Reading a Beta-Strand Binder: Edits Against a Bacterial Cytoskeletal Protein

The surface this binder covers is an edge of polymer-forming cytoskeletal protein from Pseudomonadota, where short loops stack one above another and an Asn-Gly pair keeps recurring. The binder is a 94-residue minibinder. Every structure and every binding effect described here is computed, not measured.

Target sequence: MNSENGKIEGSITVNADFELNGMVTGSVVVEVGAFFRLNGMVLGDLILKAGSEAEVNGVLQGNAINEAGKLTVAGVVKGSLIGDANISPGAIIQ
Starting binder sequence: MEYLRFIVEDVDGNTYTVTVDLDKEKVIEETASNGEKIKANVVVDPEMIFVSIGTKDGRYHFTLSSDLDDLEPEVLGPKDKVKSLKVEKIKDIQ

Predicted structure:
């Protein structure tokens, strides 16, 4: 799985399996068939398209917007959670 | 050269030490008092310094303002597992 430990300025689209240990300053869109693992921080929104998957183990400053993907939250979502999610014990949604 | 040392004590008495080289924006020390191998990551942004520590029991996330006049870090999560968090400036560690 490709990974990023540094900072990405702006928004990104995830169209293959990807792990972020660093920071994205914009939003992240996860496309159909892709898996996104957040261990670091996203300052914008996280948006899951239908048939996508994400794990939030780190910190999402914006909203988690699930448009019929599979979302698991074990870390921190500072914004709103819109759509379905599997929320692990100890997760924080503010 | 400026270095920041983060010292985290969890509620179980474990201590995690993470030292960051601010010029290189890299972790140069990551140790646990219990001998566990941990994985830390740092992102330096104009407004904040973000640190995450991956441990066997989960991930710790902190921020510190990039204005280093006040070394007052914030625990983003999990707050209930952190007993104390300190940050020190260090000039000479070589």
């Amino acid at each position: 799985m490709n990974s990023e430990n540094g900072k990405i300025e702006g928004s990104i689209t995830v169209n293959a399996d990807f792990e972020l240990n660093g920071m994205v300053t914009g939003s992240v869109v996860v496309e159909v068939g892709a898996f996104f693992r957040l261990n670091g921080m996203v300052l914008g929104d996280l948006i899951l398209k239908a048939g996508s998957e994400a794990e939030v183990n780190g910190v999402l400053q914006g909203n988690a917007i699930n448009e019929a993907g599979k979302l698991t939250v074990a870390g921190v979502v500072k914004g709103s959670l819109i759509g379905d999610a599997n929320i692990s014990p100890g997760a924080i949604i503010q | 050269m400026e270095y920041l040392r983060f010292i985290v004590e969890d509620v179980d008495g474990n201590t995690y030490t993470v030292t960051v080289d601010l010029d290189k924006e890299k972790v140069i020390e990551e140790t646990a008092s219990n001998g566990e191998k941990i994985k830390a990551n740092v992102v330096v942004d104009p407004e904040m310094i973000f640190v995450s520590i991956g441990t066997k029991d989960g991930r710790y996330h902190f921020t510190l303002s990039s204005d280093l006049d006040d070394l007052e870090p914030e625990v983003l999560g999990p707050k209930d597992k952190v007993k104390s968090l300190k940050v020190e400036k260090i000039k000479d560690i070589q």

In the target, the loops at Asn5-Gly6-Lys7, Asn21-Gly22-Met23, Asn39-Gly40-Met41 and Asn57-Gly58-Val59 offer polar backbone, small glycines, nonpolar side chains and one positive charge. The starting binder meets them mainly with strands 4, 5 and 6. Its Asn41 hydrogen-bonds to the backbone of target Asn5 and Asn21, Val43 rests against Lys7, Gly22 and Met23, and Asp45 forms a salt bridge with Lys7. Met48 and Phe50 cover the target's methionines, Arg59 hydrogen-bonds to Asn39, His61 hydrogen-bonds to the backbone of Asn57, and Leu76 leans on Val59. Each mutant below changes the running best, which at first is this starting design.

1. What does the mutant S33N + V43I + E74D do, with edits in a loop, in strand 4 and in another loop?

Prediction: it is expected to hurt, so the running best stays. Before the edits, binder Val43 lies against target Lys7, Gly22 and Met23, Glu74 only grazes Lys78, and Ser33 has no steady contact. The mutant has no reliable modelled placement, so its new contacts cannot be read. Val43 has the most to lose, but three edits arrive together and none can be singled out.

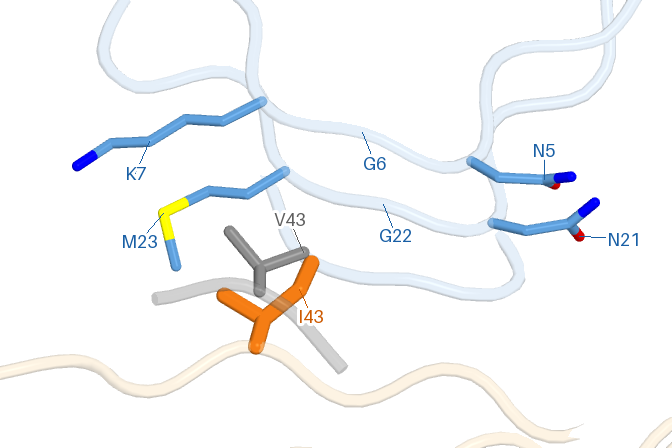
Binder edit V43I near target Asn5, Gly6, Lys7, Asn21, Gly22 and Met23, with the old side chain gray, the new one orange and the target blue. Each close-up shows one of several predicted models, with close polar atoms joined by dashes; some don't hold up in repeat predictions, and the text doesn't count them.

2. What does V42N do, one residue earlier in strand 4?

Prediction: this edit is expected to hurt, and the running best is kept. Val42 makes only a faint contact with target Asn5, and the mutant's position on the target is not modelled with confidence. So little contact does not explain the loss. One inference is that a polar amide suits this place in the strand less well than a nonpolar valine.

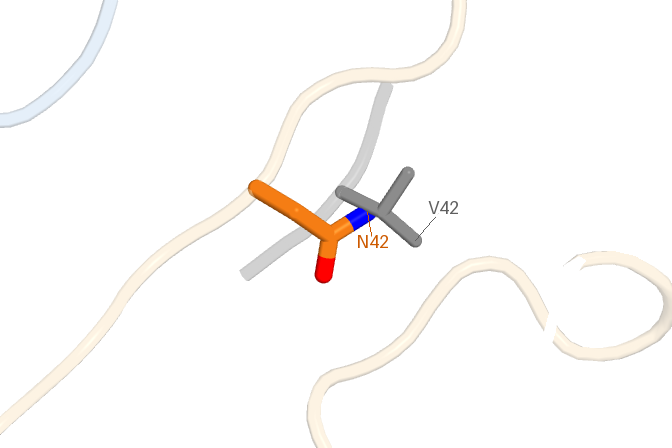
Binder edit V42N, with no target residue close enough to be drawn.

3. What does N41D + L76I do, pairing a strand 4 edit with a loop edit?

Prediction: the pair is expected to hurt and is not carried forward. Asn41 starts with hydrogen bonds to the backbone of target Asn5 and Asn21, and Leu76 sits against Val59. Neither replacement can be placed with confidence. Asp brings a negative charge where a neutral amide was, which may suit this spot less, but the change at Leu76 could also contribute.

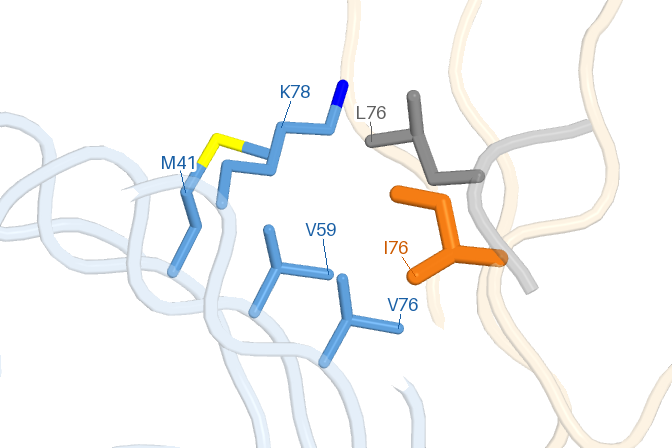
Binder edit L76I near target Met41, Val59, Val76 and Lys78.

4. What does R59F + P78K + D92S do, with one edit in strand 6 and two in loops?

Prediction: this mutant is expected to help, and it becomes the running best. Arg59 gives up its hydrogen bond to target Asn39, while Phe59 lies against both Asn39 and Asn57. Lys78 brushes Ile92, which Pro78 did not, and position 92 has no steady contact before or after. Elsewhere, Phe50 now reaches Met23 and His61 gains a hydrogen bond to the backbone of Asn39, though Asp45 comes near Glu9, a like charge. The broad aromatic ring at 59 may account for some of the gain, but the three edits are not separated.

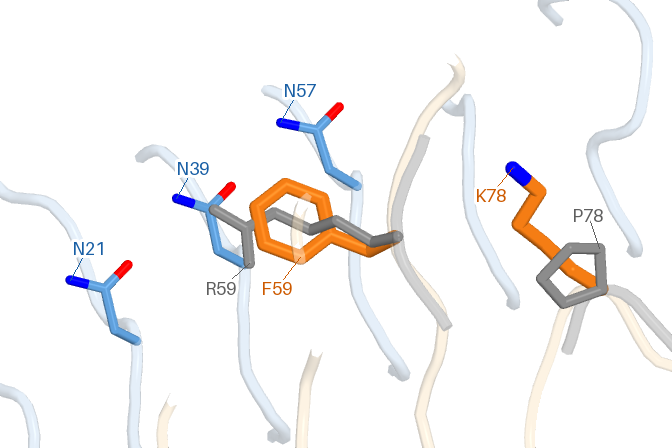
Binder edits R59F and P78K near target Asn21, Asn39 and Asn57.

5. What does D45Y + F50W + L76S do, changing strand 4, strand 5 and a loop?

Prediction: it is expected to hurt badly, so the running best stands. Asp45 has a salt bridge with target Lys7, despite the nearby Glu9. Phe50 covers Met23, Gly40 and Met41, and Leu76 lightly meets Met41, Val59, Val76 and Lys78. The mutant has no dependable modelled pose. Replacing Asp45 removes the negative charge that pairs with Lys7, a plausible part of the loss, but the other two edits may matter as much.

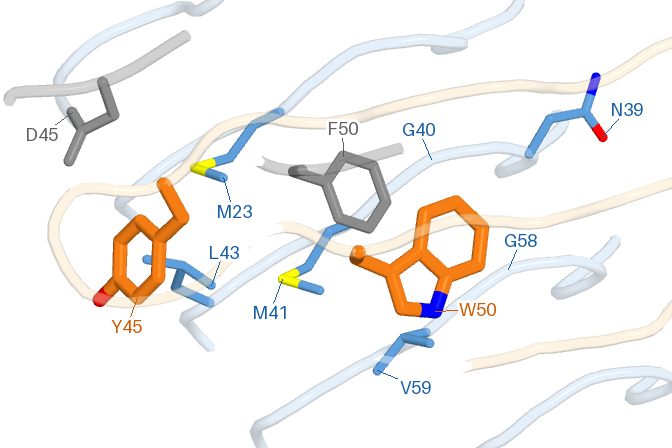
Binder edits F50W and D45Y near target Met23, Asn39, Gly40, Met41, Leu43, Gly58 and Val59.

6. What does V43I do on its own, in strand 4?

Prediction: the edit is expected to hurt, and valine stays in the running best. Val43 touches target Lys7, Gly22 and Met23. Ile43 keeps Gly22 and Met23 but exchanges Lys7 for Gly6. Isoleucine is the larger side chain, so the likely inference is that the extra bulk does not fit as well here.

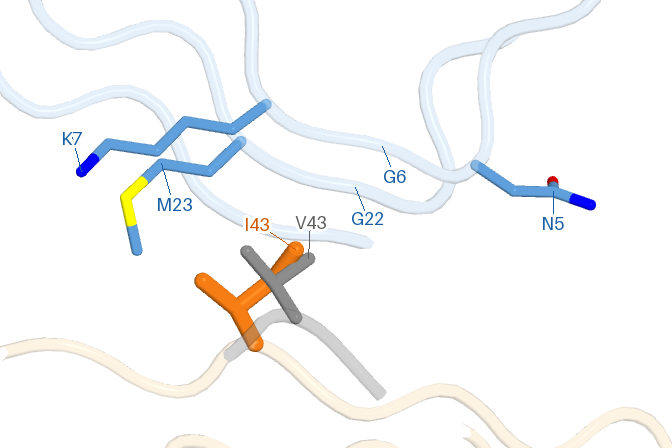
Binder edit V43I near target Asn5, Gly6, Lys7, Gly22 and Met23.

7. What does S52Y + F59I do, with edits in strands 5 and 6?

Prediction: a large loss is expected, and neither edit is kept. Ser52 has only light contact with target Asn21 and Asn39, whereas Phe59 rests on Asn39 and Asn57. The modelled complex is too uncertain to show what replaces those contacts. Ile59 lacks the flat aromatic ring and Tyr52 is far bulkier than serine. Either could be at fault.

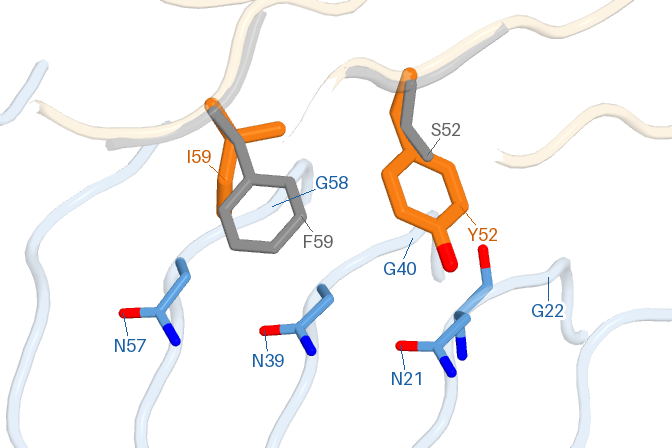
Binder edits S52Y and F59I, with the mutant laid onto the earlier design's pose, near target Asn21, Gly22, Asn39, Gly40, Asn57 and Gly58.

8. What does F50H do, in strand 5?

Prediction: this single edit is expected to hurt badly, so Phe50 remains. Phenylalanine covers target Met23, Gly40 and Met41. Histidine still lies against Gly40 and Met41 but loses Met23. Asp45 also moves away from the like charge of Glu9, which evidently does not make up for the loss. Histidine is aromatic but more polar, probably a poorer match for the methionines.

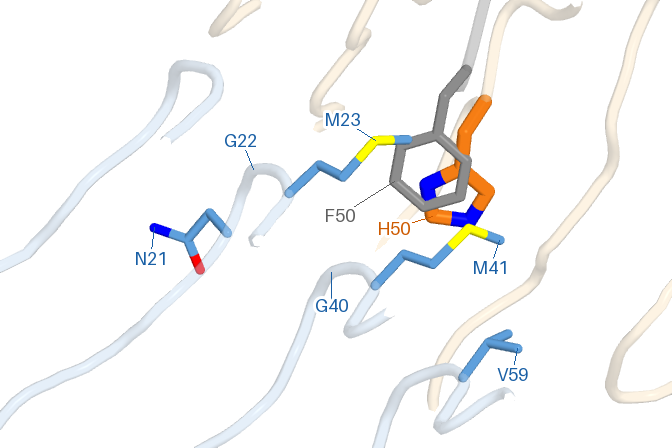
Binder edit F50H near target Asn21, Gly22, Met23, Gly40, Met41 and Val59.

9. What does N41S + V43A + L76I do, with two edits in strand 4 and one in a loop?

Prediction: it is expected to be far worse than the running best, which is unchanged. Ser41 keeps a hydrogen bond to the backbone of target Asn21 but loses the one to Asn5. Ala43 holds on to Met23 and drops Lys7 and Gly22, while Ile76 only skims Lys78 and Ile92. The binder also shifts, and Glu25 replaces Asp45 as the salt-bridge partner of Lys7. The shorter side chains at 41 and 43 probably leave less to hold the strand in place, though the edits cannot be ranked.

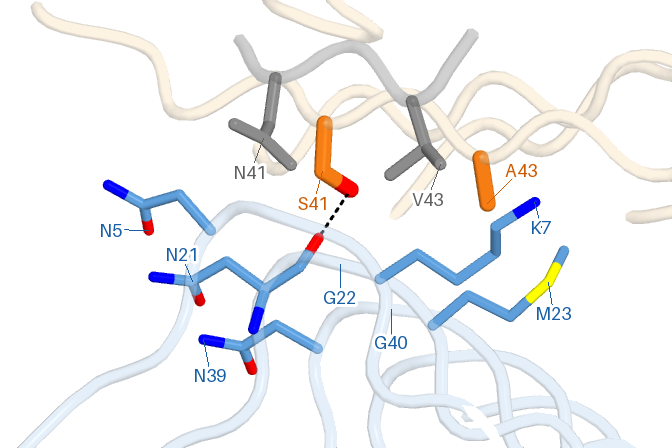
Binder edits V43A and N41S near target Asn5, Lys7, Asn21, Gly22, Met23, Asn39 and Gly40.

10. What does F59V + H61A do, with both edits in strand 6?

Prediction: the pair is expected to hurt and is set aside. Val59 keeps target Asn39 but loses Asn57. Ala61 has no steady contact, where His61 had a hydrogen bond to the backbone of Asn39 and lay against Gly58 and Val59. Phe50 also loses Met23. Lys79 gains contact with Ile92, and Asp45 is no longer close to Glu9, yet the balance is still negative. Both new side chains are smaller, a likely reason for the lost contact.

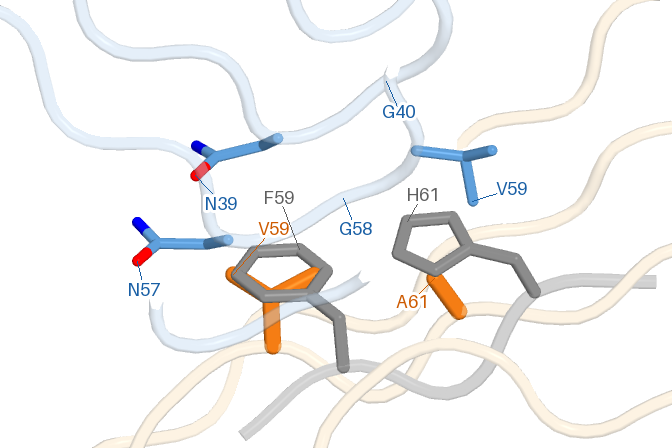
Binder edits H61A and F59V near target Asn39, Gly40, Asn57, Gly58 and Val59.

11. What does F59L do on its own, in strand 6?

Prediction: the edit is expected to hurt badly, and Phe59 is retained. Phenylalanine sits against target Asn39 and Asn57, while the leucine mutant has no trustworthy modelled placement. Leucine is nonpolar too, so greasiness alone does not seem to be enough. The aromatic ring is the likelier need.

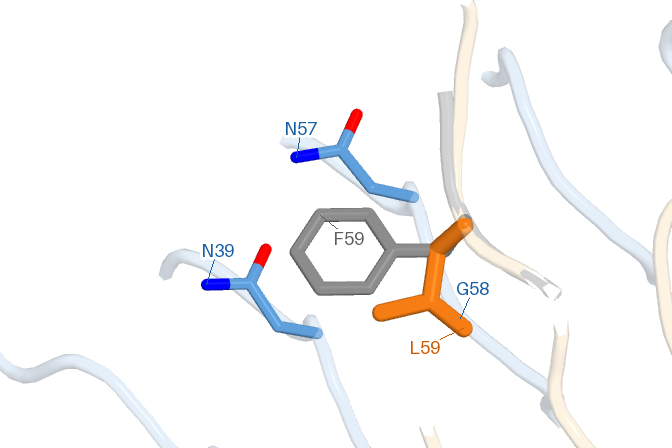
Binder edit F59L, with the mutant laid onto the earlier design's pose, near target Asn39, Asn57 and Gly58.

12. What does P46E + D69K do, with both edits in loops?

Prediction: it is expected to help, and both edits join the running best. Pro46 only just meets target Lys7, and Glu46 has no steady contact. Position 69 has none before or after. The contacts therefore do not explain the gain, and the two edits cannot be told apart.

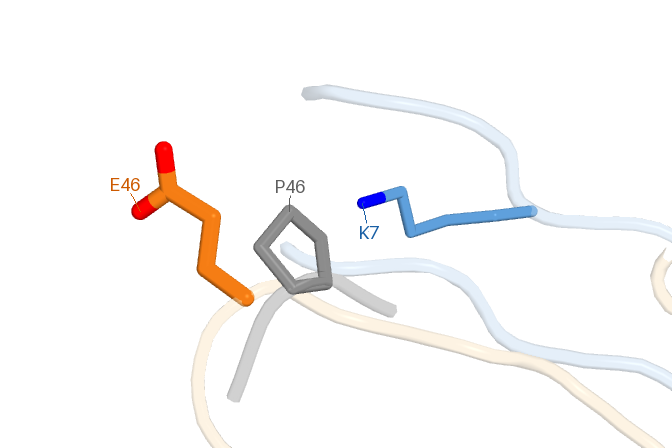
Binder edit P46E near target Lys7.

13. What does G58V do, in the loop just before strand 6?

Prediction: this edit is expected to help, and it is carried forward. Neither Gly58 nor Val58 has a steady contact with the target. The changes appear elsewhere: Met48 now lies against Met23, and Lys78 hydrogen-bonds to the backbone of Gly90. Valine is less flexible than glycine, so it may steady the loop, but the contacts do not prove that.

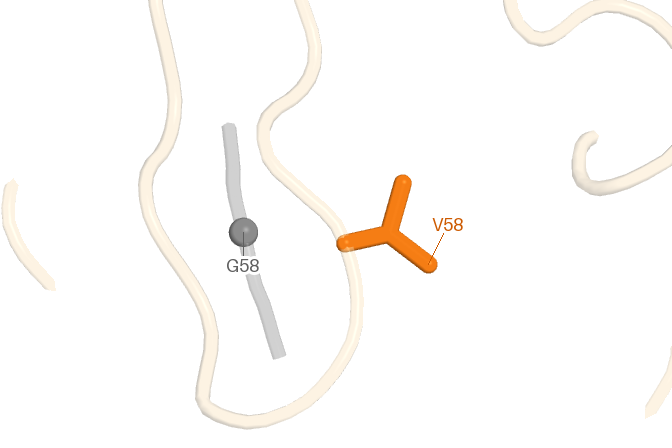
Binder edit G58V, with no target residue close enough to be drawn.

14. What does M48I do, in strand 5?

Prediction: the edit is expected to make little difference, so the running best keeps Met48. Methionine covers target Met23 and Met41, while isoleucine has only a slight contact with Met23. Val43 also loses Lys7. Less contact without a clear penalty suggests that this position tolerates another nonpolar side chain.

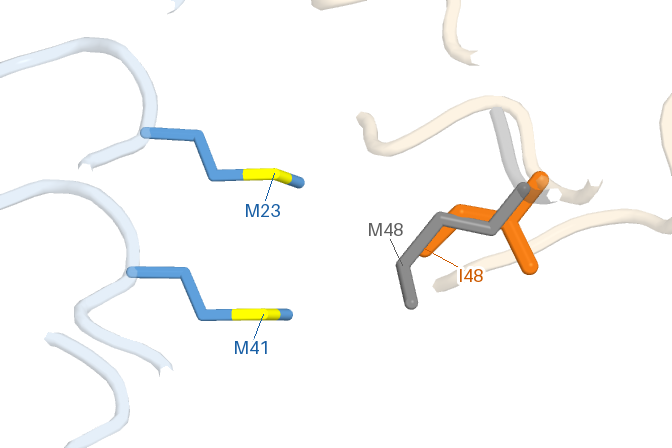
Binder edit M48I near target Met23 and Met41.

15. What does T19D + I28V + K81L do, with edits in strand 2, strand 3 and a loop?

Prediction: it is expected to hurt badly, and none of the three is kept. No edited position has a steady contact with the target, before or after. The one loss seen is the hydrogen bond from Lys78 to the backbone of Gly90, which seems too little to explain so large a drop.

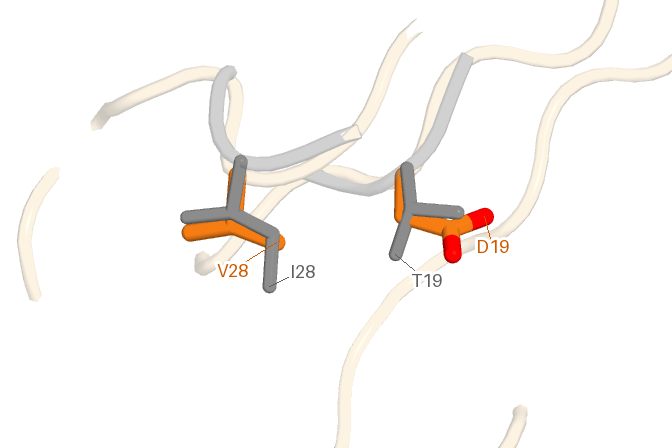
Binder edits T19D and I28V, with no target residue close enough to be drawn.

16. What does E2R + T19D + I93V do, with edits near both ends and in strand 2?

Prediction: this mutant is expected to hurt, and the running best stays as it is. Again, none of the edited residues steadily meets the target. Leu76 loses Val59, and Lys78 loses its hydrogen bond to the backbone of Gly90. Those losses fit a weaker predicted interface, but do not show which edit causes them.

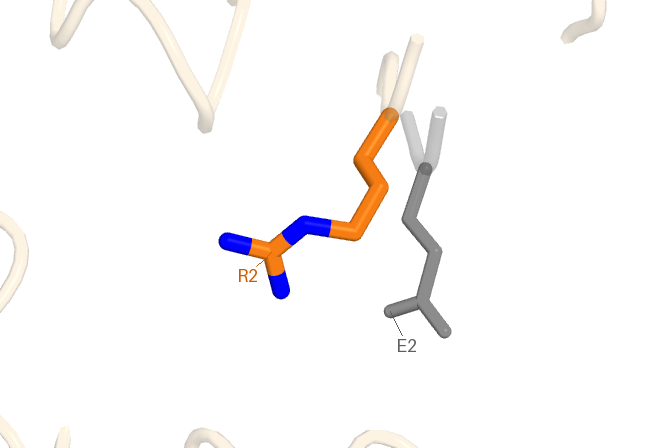
Binder edit E2R, with no target residue close enough to be drawn.

The overall best is the G58V mutant, which also carries R59F, P78K, D92S, P46E and D69K. It is predicted to be far better than the starting design.

Final binder sequence: MEYLRFIVEDVDGNTYTVTVDLDKEKVIEETASNGEKIKANVVVDEEMIFVSIGTKDVFYHFTLSSDLKDLEPEVLGKKDKVKSLKVEKIKSIQ

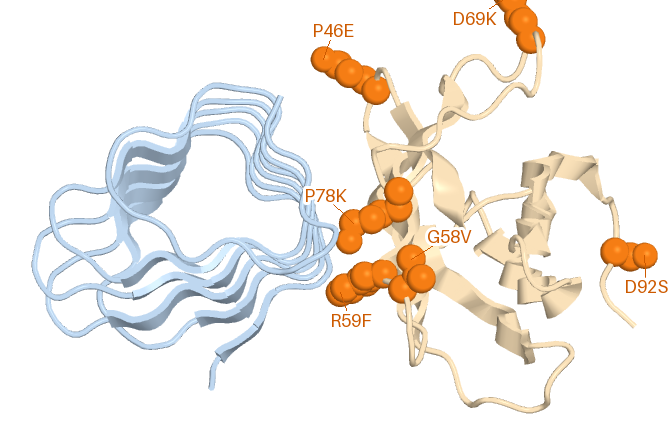
The whole final complex, with the target pale blue, the binder pale orange and the side chains that differ from the start shown as orange spheres.

What does this target want from a binder? The predictions favor a nonpolar, aromatic patch flanked by a few well-placed polar groups. At 59, Phe lies against Asn39 and Asn57. Leu is much worse there on its own, and Ile and Val appear only in losing combinations. At 50, Phe covers Met23, Gly40 and Met41. His alone is much worse, and Trp is tested only alongside other edits. At 43, Val suits the spot by Lys7, Gly22 and Met23. Ile alone is worse, and the smaller Ala loses in company. Position 48 asks only for a nonpolar side chain, since Met and Ile come out about equal.

The polar positions are less firmly settled, because their edits always come in groups. The predictions favor keeping Asn41 for the backbone of Asn5 and Asn21, an acid at 45 for Lys7 despite nearby Glu9, and His61 for the backbone of Asn39. They also favor Leu76 against Val59, and Lys78 for the backbone of Ala74 and Gly90.

Avoid trimming the central side chains, adding bulk at 43, or putting a more polar ring at 50. Positions without contact matter too: G58V helps alone and V42N hurts alone, while T19D appears in two losing groups and remains unresolved.